The target is a bacterial DUF951 domain-containing protein: MTTTQLEYGLNDIVEMKKEHPCATRSKIFKIVRMGADIKIECQGCKNVIMLSRYNFNKRLKRIVSKATNNVEN

The starting design is a 73-residue minibinder: LMLRRLAREIHRRFRASGYRIVFGFVRDAFRRYMRSGSDEDMEELLWFAYQGAALVLHDPEFARRIQDAMKLL

Folding the sequences together gives this model.
Amino acid sequence: MTTTQLEYGLNDIVEMKKEHPCATRSKIFKIVRMGADIKIECQGCKNVIMLSRYNFNKRLKRIVSKATNNVEN
Amino acid sequence: LMLRRLAREIHRRFRASGYRIVFGFVRDAFRRYMRSGSDEDMEELLWFAYQGAALVLHDPEFARRIQDAMKLL
Repeated sequence: MTTTQLEYGLNDIVEMKKEHPCATRSKIFKIVRMGADIKIECQGCKNVIMLSRYNFNKRLKRIVSKATNNVEN
Repeated sequence: LMLRRLAREIHRRFRASGYRIVFGFVRDAFRRYMRSGSDEDMEELLWFAYQGAALVLHDPEFARRIQDAMKLL
């Protein structure tokens, strides 16, 4: 059985292999921009970093939750 | 290869920054790298430094140098 979502997208919550160097030490980030590079937001301290696609892919551990696409109402 | 020089520069810049939390992560990773010389320890140092460079140092050229080094590992 595969993980149901191997591809990542805008607003997904992901776990990275190493923590953000902040007081929360969170490994949980939100993808906030996708272009030639990827911007991710630490969910502990809310600071945003930018990574090349290569560096992000190499350091991504798993997708924690997928963004909802369609919410009734 | 210039990685040891970069590691020393990273340590110096973050020590001088006065940003205690980020420097704590950087200092510990730097000490591990200088002891081991391993690519794994350098990769961890670069990960912490890159995120701190954007937030603390506001030096896009230095941040780019760090990200380029991350691509080599």

All structures and binding effects here are computed, not measured.

The binder's helix 3 runs across the site, with W47 against target K18, L51 and R59, and Y50, Q51 and L55 along a target strand. Helix 2 meets the target loop around P21, while helix 4 meets the target helix carrying Y54, N55, K58 and R59. Each variant is compared with the reference, the best design so far.

Problem: Is E43D/F48Y/Q67D a good or bad idea for binding?

Solution: Neither, really; predicted binding holds steady, and the reference stays. Binder D43 keeps the salt bridge to target R59 but loses K58, while Y48 adds a hydrogen bond to target E19. Binder D67 bonds to target N55 but loses the S52 backbone, and binder W47 loses its bond to target K18. Gains and losses may cancel.

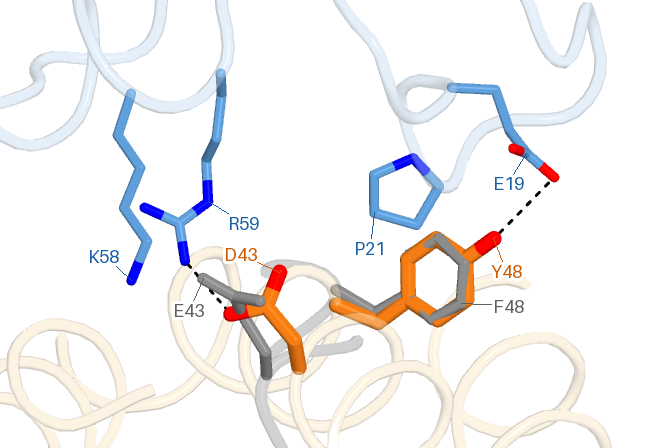
F48Y and E43D beside target E19, P21, K58 and R59, with old side chains gray, new ones orange and target residues blue. Dashes in these pictures mark polar contacts in a single prediction; the text follows the consensus of the predictions, so the two can differ.

Problem: Does V22N/W47M/L55N strengthen binding?

Solution: No, predicted binding is far weaker, and the binder cannot be placed reliably. In the reference, V22 grazes target P21, L55 rests on target N47, and W47 hydrogen-bonds to the backbone of target K18 and E19. Losing the tryptophan is a plausible cause, but this variant does not isolate it.

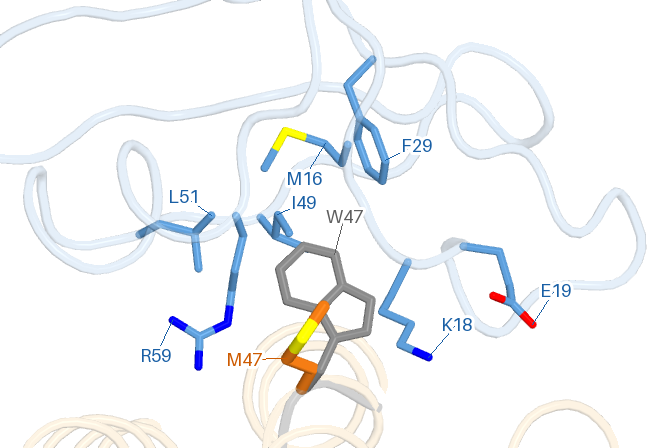
W47M laid onto the earlier design's pose, among target M16, K18, E19, F29, L51 and R59.

Problem: What happens to binding when the binder carries A54Q?

Solution: It is predicted to improve greatly, and this becomes the reference. The helix 3 alanine has no lasting target contact, whereas glutamine lies against target I49 and hydrogen-bonds to the M50 backbone. Binder L55 also gains contact with target I49. Glutamine's length and amide tip seem suited to reaching this strand's backbone.

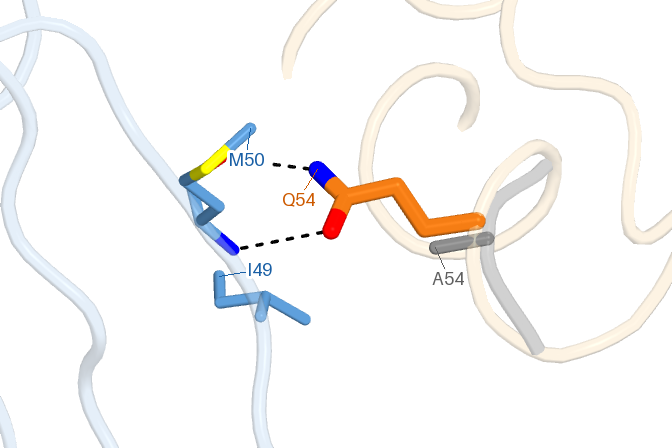
A54Q beside target I49 and M50.

Problem: Would W47E be worth keeping?

Solution: No, modelled binding declines sharply, leaving no dependable placement. Binder W47 nestles among target M16, K18, L51 and R59 while bonding to the loop backbone. Glutamate offers neither a broad ring nor a side-chain hydrogen-bond donor, which probably explains the loss.

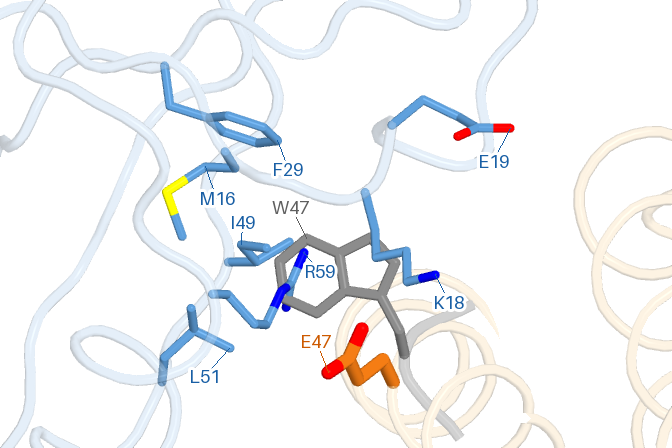
W47E among target M16, K18, E19, F29, L51 and R59.

Problem: Is Q54Y neutral for binding?

Solution: No, it is predicted to be strongly detrimental. Tyrosine touches target M50 but gives up glutamine's bond to that backbone and its contact with target I49. A rigid ring apparently cannot stand in for the flexible amide.

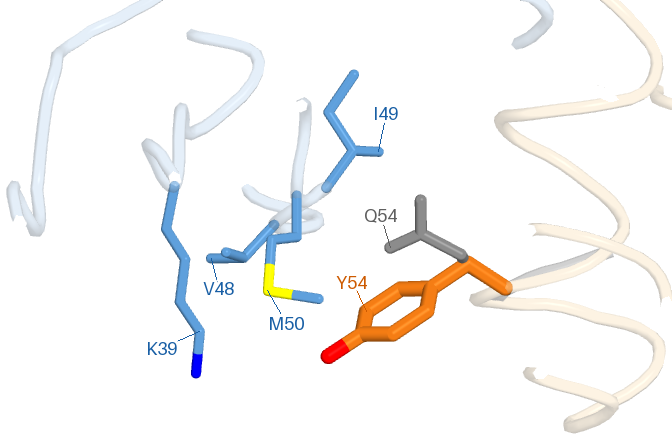
Q54Y beside target K39, V48, I49 and M50.

Problem: Is Q67V predicted to strengthen or weaken binding?

Solution: It is predicted to weaken it greatly. Binder Q67, in helix 4, hydrogen-bonds to the backbone of target S52, while valine makes no consistent contact. The position seems to prefer a polar side chain.

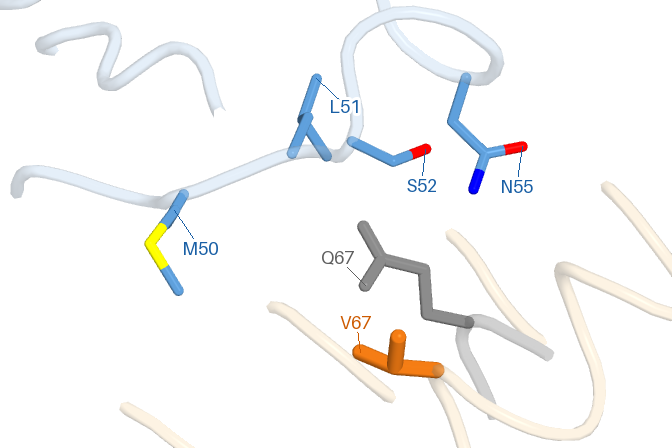
Q67V beside target M50, L51, S52 and N55.

Problem: Is Y50W a good or bad idea for binding?

Solution: A bad idea; computed binding drops steeply. Tryptophan in helix 3 keeps tyrosine's bond to the target M50 backbone but no longer lies against target L51. The larger ring may fit poorly along the strand.

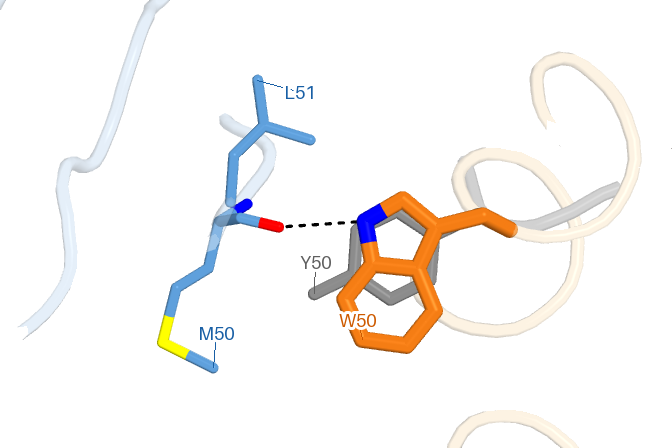
Y50W beside target M50 and L51.

Problem: Does Q67E/K71I strengthen binding?

Solution: Yes, predicted binding strengthens, and both helix 4 replacements enter the reference. Binder E67 loses the backbone bond to target S52 and only brushes S52 and N55, while I71 rests on target Y54 as lysine did. These contacts do not explain the gain, and neither replacement is tested alone.

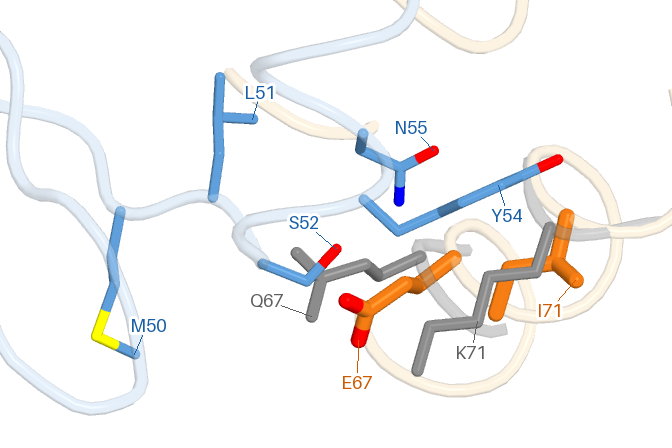
Q67E and K71I beside target L51, S52, Y54 and N55.

Problem: What happens to binding with Y19N/E44D/I71A?

Solution: It is expected to improve, and all three carry forward. Binder loop position 19 has no stable target contact either way, and A71 still touches target Y54. In helix 3, D44 keeps the salt bridge to target K18 without glutamate's close approach to the negative target E19. Less repulsion may help, though the credit cannot be divided.

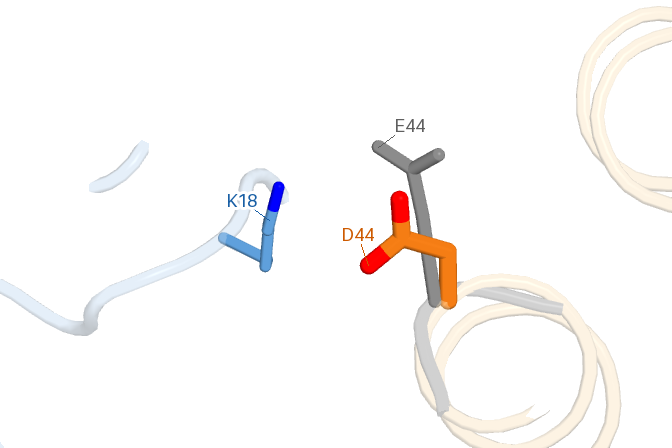
E44D beside target K18.

Problem: Would Y50L be worth keeping?

Solution: Yes, modelled binding improves, giving a new reference. Leucine gives up the backbone bond to target M50 and only skims M50 and L51. Elsewhere, binder W47 trades target L51 for F29, binder E67 gains contact with target L51 and a backbone-mediated bond to N55, and binder I21 leaves target A23. A smaller side chain may let its neighbors settle better, which would also fit the Y50W result.

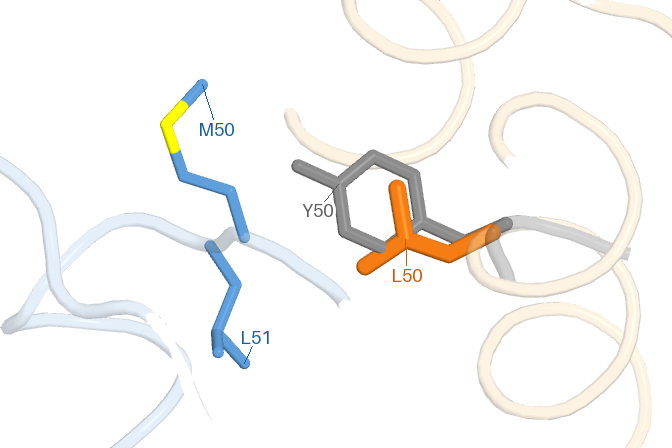
Y50L beside target M50 and L51.

Problem: Is Q51N/L55E neutral for binding?

Solution: Yes, it is predicted to be neutral, so the reference stays. In helix 3, N51 preserves glutamine's bond to target H20 and its contacts with P21 and I49. Binder E55 keeps leucine's contacts and adds hydrogen bonds to target H20 and N47, while binder W47 reaches target I49. The new bonds may merely repay the cost of stripping water from a charge.

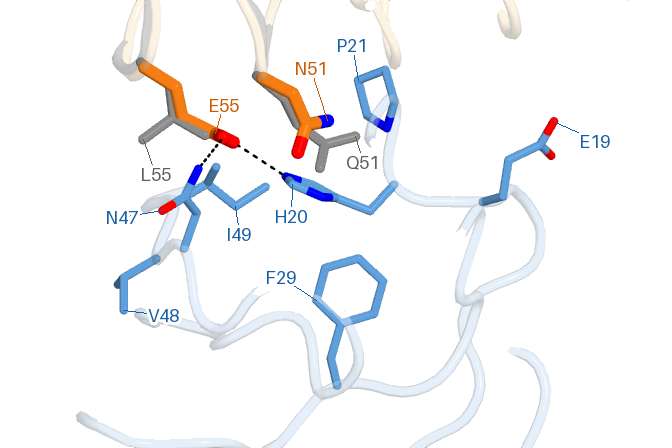
Q51N and L55E beside target H20, P21, N47 and I49.

Problem: Is E43F/D44E predicted to strengthen or weaken binding?

Solution: It is predicted to weaken it. Binder F43 lies against target K58 and R59, where glutamate only grazed R59, and binder E40 gains a salt bridge to that arginine. Binder E44 retains its bridge to target K18 but again approaches target E19. That repulsion may outweigh the gains, although the phenylalanine could also be responsible.

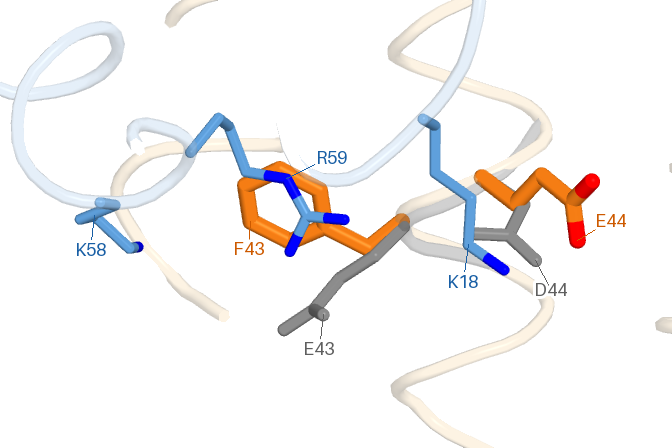
D44E and E43F beside target K18, K58 and R59.

Problem: Is I21L a good or bad idea for binding?

Solution: Neither; computed binding holds steady, and isoleucine stays. Leucine in helix 2 keeps the contact with target C22 and adds A23. Either hydrophobic shape seems to suit this loop.

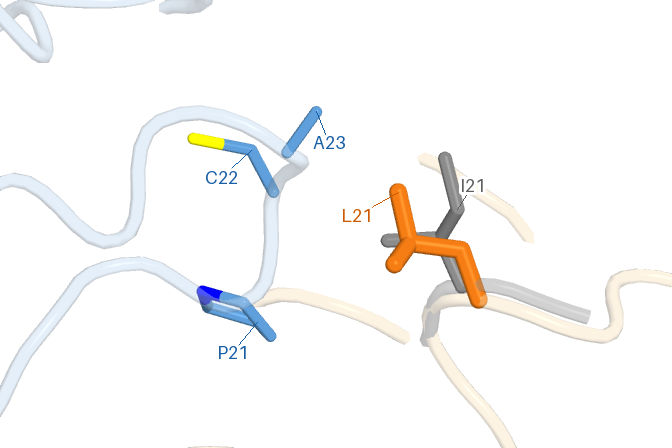
I21L beside target P21, C22 and A23.

Problem: Does F25Y strengthen binding?

Solution: No, predicted binding stays about the same, and the reference is unchanged. Either ring on helix 2 covers target E19, P21 and C22. Tyrosine adds a hydrogen bond to the target C22 backbone but loses contact with target R25, apparently an even trade.

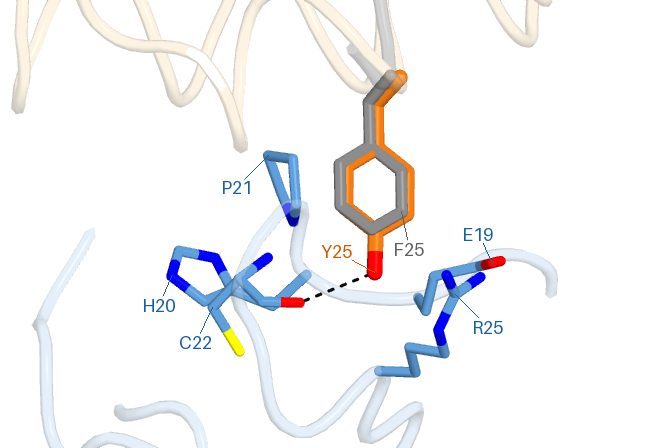
F25Y beside target E19, H20, P21, C22 and R25.

Problem: What happens to binding with F48H/L55H?

Solution: It is expected to deteriorate badly. Binder H48 keeps target P21 but loses E19. Binder H55 keeps target N47 but swaps I49 for V48, bonding to its backbone. The backbone bond to target K58 also passes from binder M70 to L73. Poorer packing along helix 3 may be the cause, with neither histidine singled out.

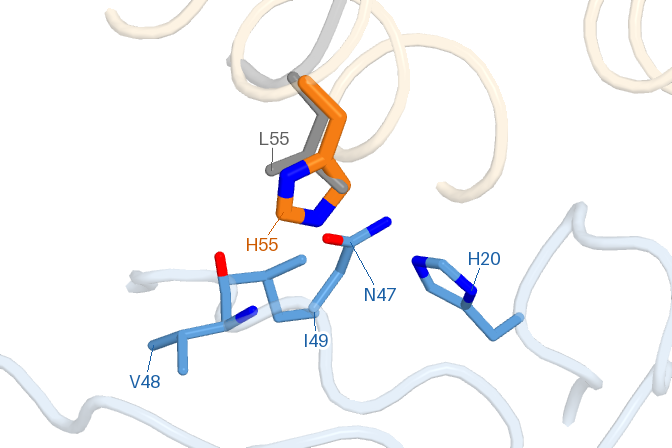
L55H beside target H20, N47, V48 and I49.

Problem: Would D44E/M70Y be worth keeping?

Solution: No, modelled binding declines. In helix 4, Y70 keeps methionine's contacts with target N55 and R59 but exchanges the backbone bond to K58 for a hydrogen bond to R59. Binder E44 still pairs with target K18, and W47 regains target L51. The contacts offer no clear explanation; both variants carrying D44E fare worse, but neither isolates it.

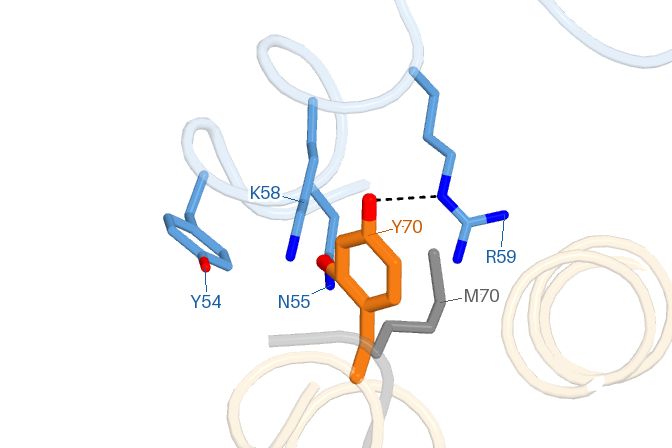
M70Y beside target Y54, N55, K58 and R59.

The best design overall carries Y19N/E44D/Y50L/A54Q/Q67E/K71A and is predicted to bind far better than the start: LMLRRLAREIHRRFRASGNRIVFGFVRDAFRRYMRSGSDEDMEDLLWFALQGAQLVLHDPEFARRIEDAMALL

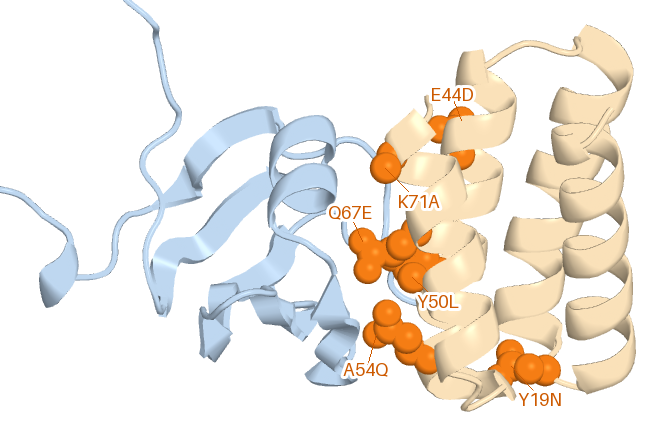
The final complex, with the target pale blue, the binder pale orange and side chains that differ from the start as orange spheres.

The predictions favor an interface centered on binder helix 3. Its best-supported features are W47, tucked among target M16, K18, F29 and R59, and Q54, reaching the target M50 backbone. Binder position 50 does better with leucine than with either aromatic tried. Evidence from combined replacements also favors a short acid at binder 44 facing target K18, and retaining binder F48, L55 and M70.

On the flanks, the predictions favor a polar side chain at binder 67 near target S52 and N55, with glutamate in the best design, and they accept alanine at 71. Against the target loop, binder 21 takes isoleucine or leucine, and 25 takes phenylalanine or tyrosine. They argue against replacing binder W47, and against tryptophan at 50, tyrosine at 54, valine at 67 or paired histidines at 48 and 55. An added hydrogen bond does not by itself guarantee better predicted binding.